Target, a bacterial glycerophosphodiester phosphodiesterase: MDHSSVTVRRHDTSSTRRGRATAGPSGHRDPVIIQSFETSNLRELDSMIDVPLAQLVDASGGPADLPGTTYASMLTPAGLAEVATYADGLGANKYVVIPRGATTPTAVVDDAHAEGLVVHVWTMRRENQFMDARFRRGTDPNAPGDLAAEVRVFLDAGVDGLFADHPDVAVRALASWLD

Starting design, a 64-residue minibinder: RPLADRDTHVFVLARGLKVAITLNNASDLSARRDGDDLILRYVTPDGPRVFRIDRRRNTVERLR

The site combined an exposed target strand, Ile33 to Gln35, with a largely nonpolar surface around Leu56, His120, Trp122 and Phe163, bordered by helices and a loop containing Asp30. The binder's second strand paired with the target strand, while its first strand and N-terminal loop covered the neighboring surface. All structures and binding effects described here were computed, and none was measured.

The first round tested Ile21Asn in the binder's second strand, where the backbone hydrogen-bonded to target Ile33 and Gln35. The variant was predicted to bind far worse than the starting design. No reliable bound arrangement emerged, perhaps because asparagine is polar and supports a strand less well than isoleucine.

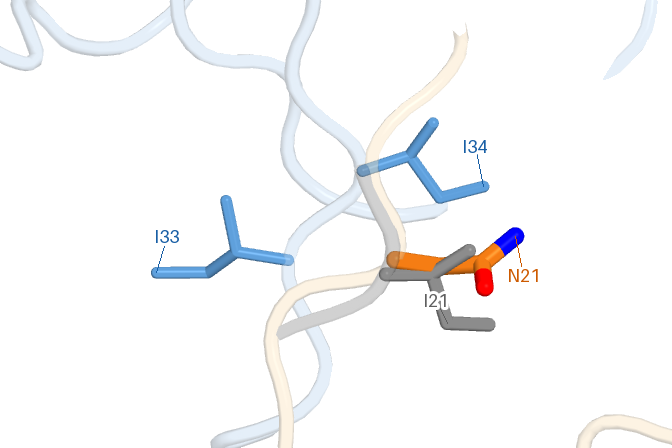
Ile21Asn near target Ile33 and Ile34, with the old side chain in gray, the new one in orange and target residues in blue. Here and below, any dashes link polar atoms that lie close in one sampled model; the text goes by what most predictions agree on, which may be fewer bonds.

Ile53Glu changed a fifth-strand residue that rested against target Val32. This replacement was predicted to be advantageous, and the variant became the current lead. Glu53 touched target Pro31 and Val32, and binder Val19 gained a backbone hydrogen bond to Pro31. However, the glutamate sat near the like charge of target Asp30, and binder Arg55 lost its salt bridge to target Asp50, so the contacts did not clearly explain the gain.

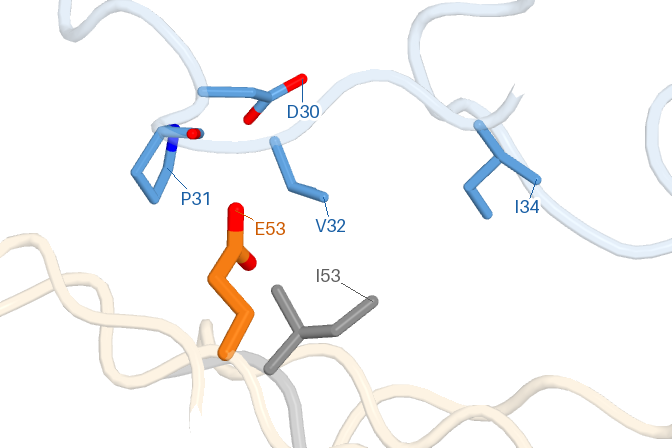
Ile53Glu beside target Asp30, Pro31, Val32 and Ile34.

Ile21Phe came next, at a residue that now touched target Val32 as well as pairing with the strand. Predicted binding was worse than for the current lead. Phe21 kept the backbone bonds but leaned on target Ile34, and the binder shifted. Together with the asparagine result, this suggested that the position needed a compact, branched shape as well as hydrophobicity.

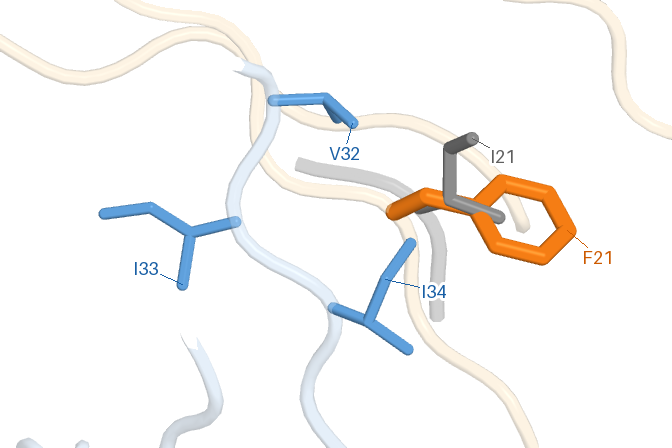
Ile21Phe with target Val32, Ile33 and Ile34.

The fourth round combined Gly16Ser+Thr22Glu+Leu40Met. Binder Gly16 had no stable contact, Thr22 hydrogen-bonded to target Gln35, and Leu40 touched target Ile34. The combination was predicted to be damaging. Ser16 grazed target Asp30 and Met40 added target Leu45, while Glu22 gave up Gln35 for target Phe37 and Leu56. The binder moved, and its Arg1 lost its hold on target Phe37, Asp58 and Tyr71. A charge on nonpolar surface may have contributed, though no replacement was tested alone.

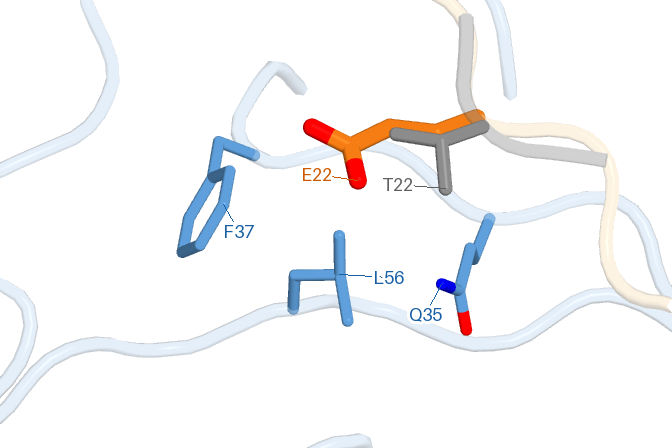
Thr22Glu among target Gln35, Phe37 and Leu56.

Leu3Arg altered the N-terminal loop, where leucine nestled against target Leu56, Trp122 and Phe163. The variant was predicted to bind worse. Arg3 found no lasting partner, and binder Arg1 lost its bonds to target Asp58 and Tyr71. A long, charged side chain was probably a poor substitute on this greasy patch.

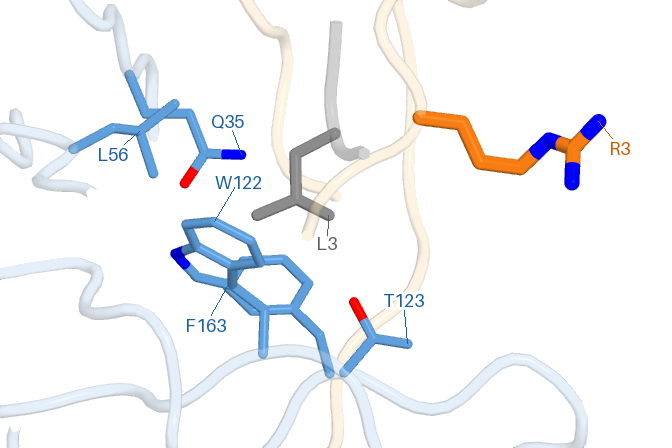
Leu3Arg near target Leu56, Trp122 and Phe163.

Leu13Val+Lys18Gly+Glu53Ile followed. Binder Leu13 only brushed target His120, Asp160, Gly161 and Leu174; Lys18 hydrogen-bonded to the backbone of target Asp30; and both Lys18 and Glu53 touched target Pro31 and Val32. The set was predicted to bind better and became the current lead. Val13 and Gly18 made little contact, while the restored Ile53 met target Val32 and Val51. The binder resettled, bringing its Phe11, Ala20 and Ile21 against target Pro31, Ile33 and Ile34, respectively. Smaller side chains may have allowed a closer fit, but credit could not be divided among the replacements.

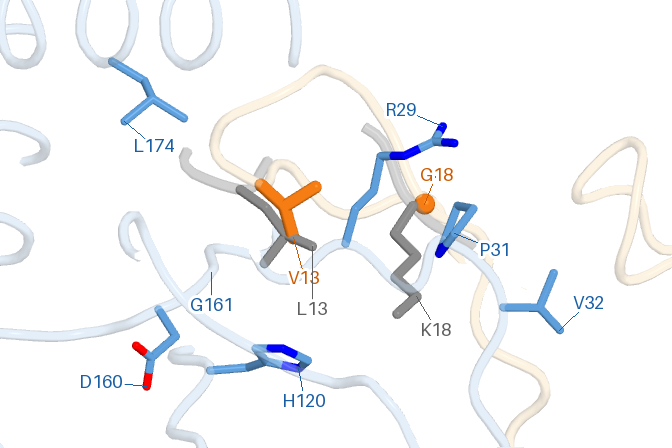
Leu13Val and Lys18Gly with target Pro31, Val32, Asp160, Gly161 and Leu174.

The seventh round tried Ala4Phe+Phe11Leu+Val12Lys. Ala4 touched target Phe37. In the binder's first strand, Phe11 lay among target Pro31, Ile33, His120 and Phe163, while Val12 bonded to the backbone of target Leu162 and faced Pro167, Ala170 and Val171 of a target helix. Together the replacements were predicted to be severely damaging. Phe4 took over target Leu56 and Phe163 from binder Leu3, Leu11 no longer reached Pro31 or Ile33, and Lys12 brought a charge against target Val171 and Leu174. Any of these could have contributed.

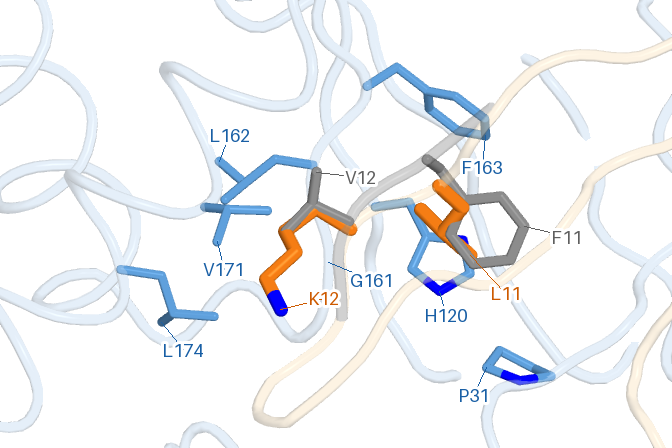
Val12Lys and Phe11Leu near target His120, Phe163, Val171 and Leu174.

Val12Met+Arg15Asn+Ile21Ser changed that helix-facing valine, a loop arginine touching target His28 and Arg29, and the strand isoleucine lying on target Ile34. Worse binding was predicted. Met12 stayed on the helix, Asn15 lost the arginine's hydrogen bond to the His28 backbone, and Ser21 kept the strand pairing but left Ile34. The result was consistent with a preference for isoleucine at binder position 21, without isolating it.

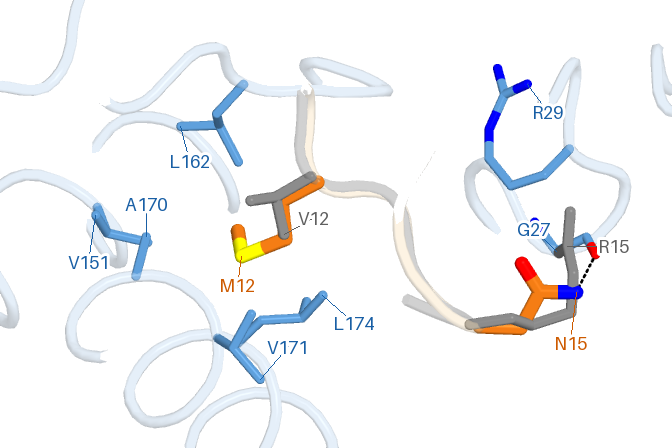
Val12Met and Arg15Asn with target Arg29, Leu162, Val171 and Leu174.

Leu23Glu lay just past the binder's second strand, where leucine touched target Ile34 and Asn41 and bonded to the backbone of target Gln35. This variant was predicted to bind much worse. Glu23 gained hydrogen bonds to target Ser36 and Asn41 but lost Ile34. The new bonds apparently could not repay the cost of exchanging a hydrophobic contact for a charge that prefers water.

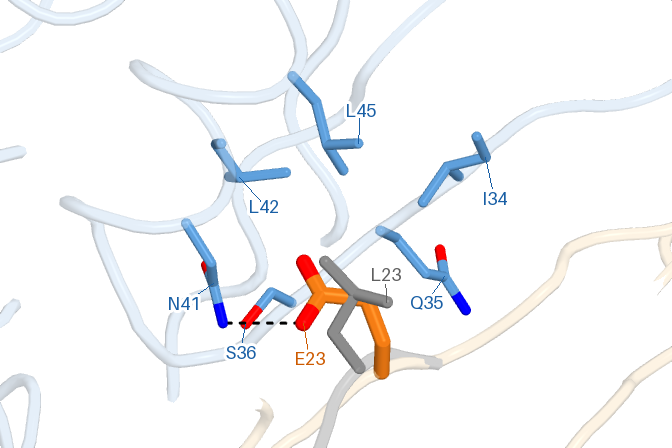
Leu23Glu beside target Ile34, Gln35, Ser36 and Asn41.

Phe11Asp tested the binder ring lying among target Pro31, Ile33, His120 and Phe163. The prediction was for far worse binding. Asp11 hydrogen-bonded to target His120 and the Leu162 backbone but lost Pro31 and Ile33, as leucine had. This space probably needed a large nonpolar side chain, and burying a carboxylate there would be costly.

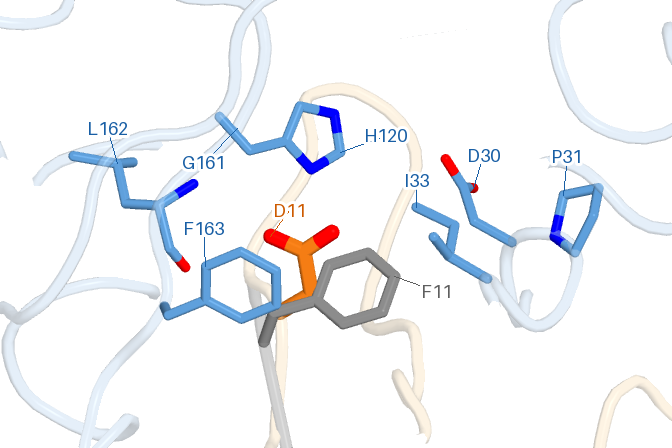
Phe11Asp among target Pro31, Ile33, His120, Leu162 and Phe163.

His9Phe changed another first-strand residue, this one resting on target Phe163. It was predicted to be tolerated, with no clear gain, and was not kept. Phe9 touched the same residue, suggesting that either ring could serve.

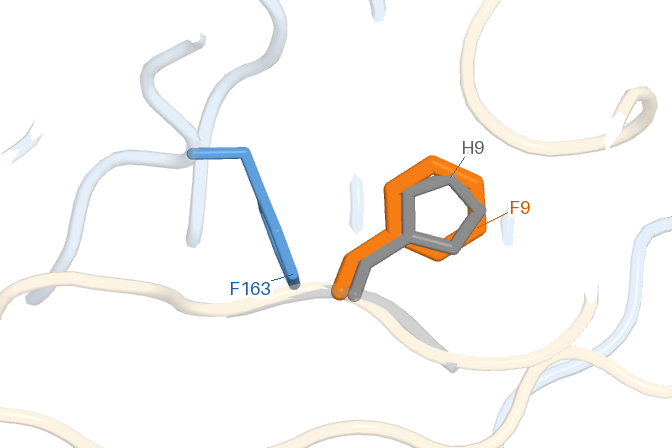
His9Phe against target Phe163.

Val13Thr replaced a first-strand side chain that only skimmed target Asp160, Gly161 and Leu174. The variant was predicted to bind better and took over as the current lead. Thr13 hydrogen-bonded to target Asp30, which also gained a salt bridge from binder Arg15 and a backbone bond from binder Leu17, although some contacts with target Pro31 disappeared. Threonine keeps valine's strand-friendly branching and adds a hydroxyl, which plausibly helped hold this target loop.

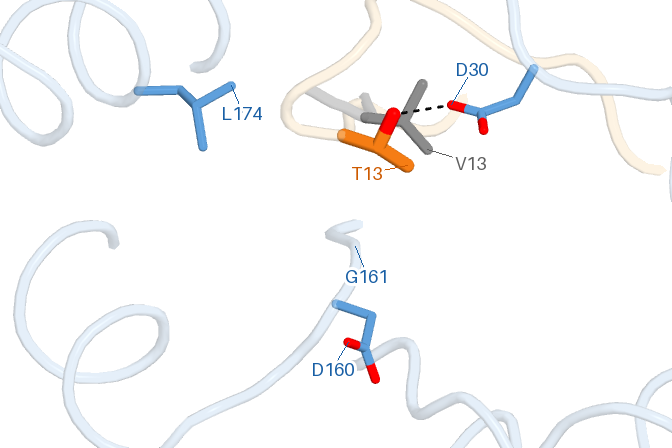
Val13Thr with target Asp30, Asp160, Gly161 and Leu174.

His9Phe was then tried on the new lead, where the histidine still touched target Phe163. Predicted binding was essentially unchanged. Phe9 preserved that contact without adding a partner, and histidine was retained.

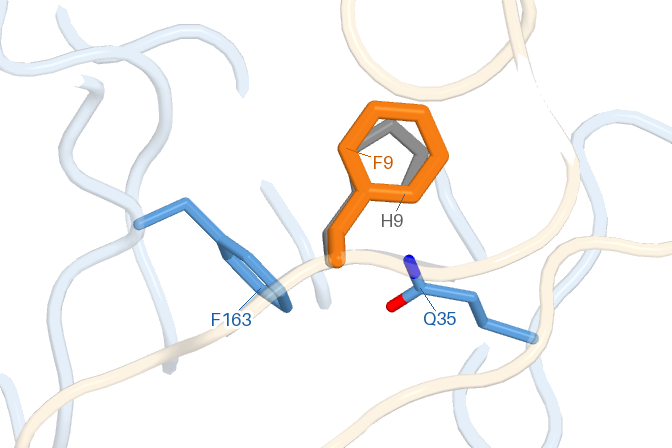
His9Phe near target Gln35 and Phe163.

The next round introduced Leu23Phe+Ala26Gly+Leu38Gly. Binder Leu23 touched target Ile34, Ser36 and Asn41, Ala26 grazed Asn41, and Leu38 lay on target Val51. The combination was predicted to be strongly damaging. Phe23 reached target Leu45, but the glycines made almost no contact and the salt bridge from binder Arg15 to target Asp30 vanished. Glycine may have loosened the binder, especially in its fourth strand at position 38, so phenylalanine could not be blamed separately.

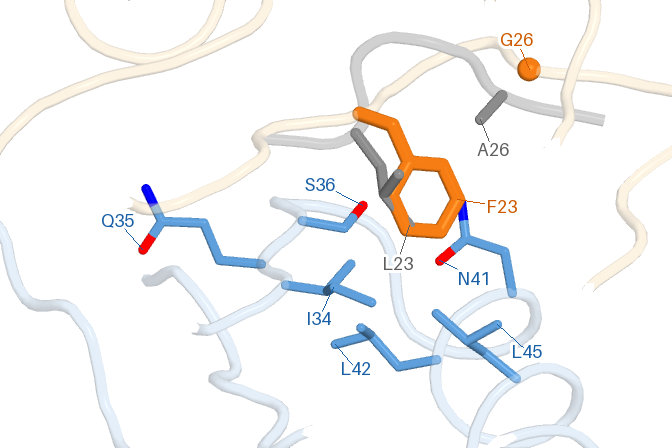
Leu23Phe and Ala26Gly near target Ile34, Ser36, Asn41 and Leu45.

Arg55Tyr replaced a binder loop residue that formed a salt bridge and a hydrogen bond with target Asp50. The variant was predicted to bind about as well as the current lead, which stayed in place. Tyr55 rested on target Val51 instead, so either the new packing compensated or the salt bridge had contributed little.

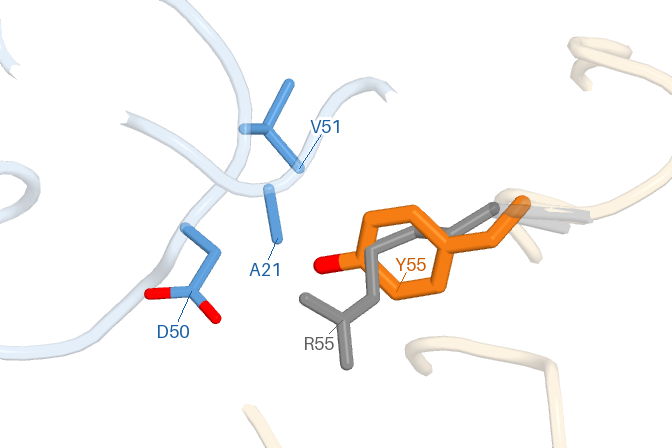
Arg55Tyr beside target Asp50 and Val51.

Arg15Ile+Ala26Val+Asn58Phe involved a binder arginine paired with target Asp30, an alanine grazing target Asn41, and a sixth-strand asparagine touching target Asp30 and Pro31. These replacements were predicted to be damaging as a group. Ile15 touched target His28, Val26 and Phe58 made only glancing contacts, and binder Thr13 lost its hydrogen bond to Asp30. Losing the polar network around that aspartate was a plausible cause.

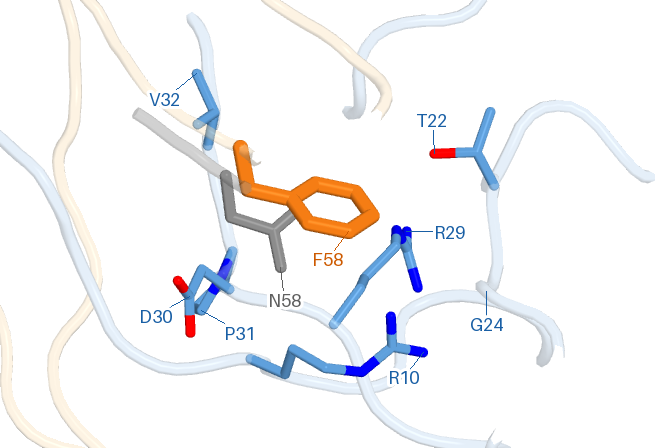
Asn58Phe near target Gly24, Asp30, Pro31 and Val32.

Ala14Leu enlarged a binder loop residue that just reached target Leu174 and Leu178. The replacement was predicted to be neutral and was not carried forward. Leu14 packed against both leucines and target Trp177, while binder Val12 lost target Ala170. Extra hydrophobic contact at this edge evidently brought no net benefit.

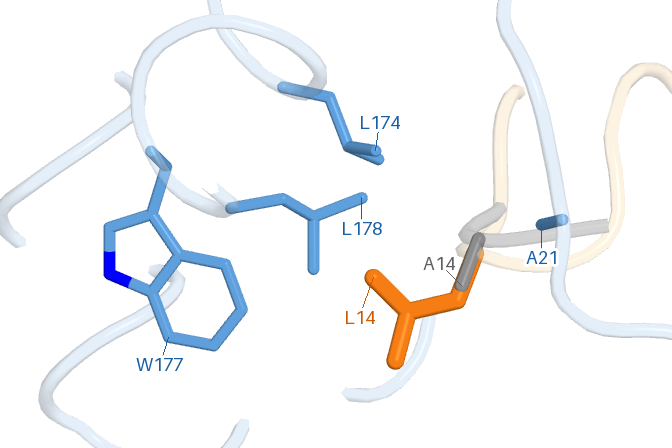
Ala14Leu with target Ala21, Leu174, Trp177 and Leu178.

The best design overall came from the twelfth round and was predicted to bind far better than the start, with a confidently modelled interface. It differed only by Leu13Thr+Lys18Gly, since position 53 had returned to isoleucine.

Final design: RPLADRDTHVFVTARGLGVAITLNNASDLSARRDGDDLILRYVTPDGPRVFRIDRRRNTVERLR

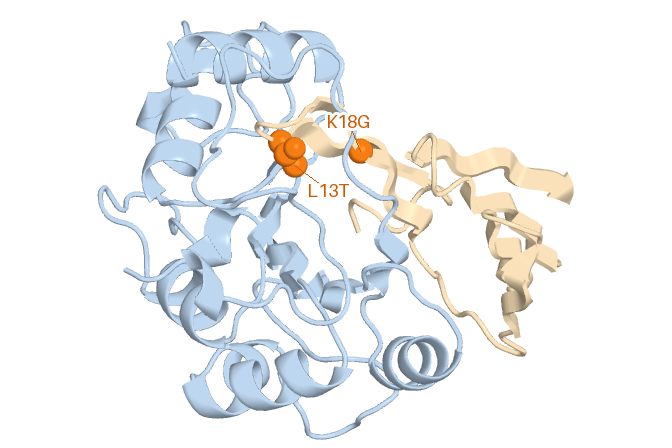
The final complex, with the target in pale blue, the binder in pale orange and side chains that differ from the start as orange spheres.

The predictions favored a binder that paired with target Ile33 and Gln35 and supported that pairing with well-fitted hydrophobic side chains: compact, branched Ile21 in the strand, Leu23 against target Ile34, Leu3 on the target's Leu56, Trp122 and Phe163 patch, and aromatic Phe11 among target Ile33, His120 and Phe163. Around target Asp30 they favored polar partners, most clearly a small hydroxyl at binder position 13, accompanied by Arg15. Support for binder Val12 and Gly18 came only from combined replacements, while positions 9, 14 and 55 accepted the alternatives tried. The changes to avoid were charges at binder positions 3, 11 and 23, even where they formed new hydrogen bonds, and polar or bulky side chains at position 21.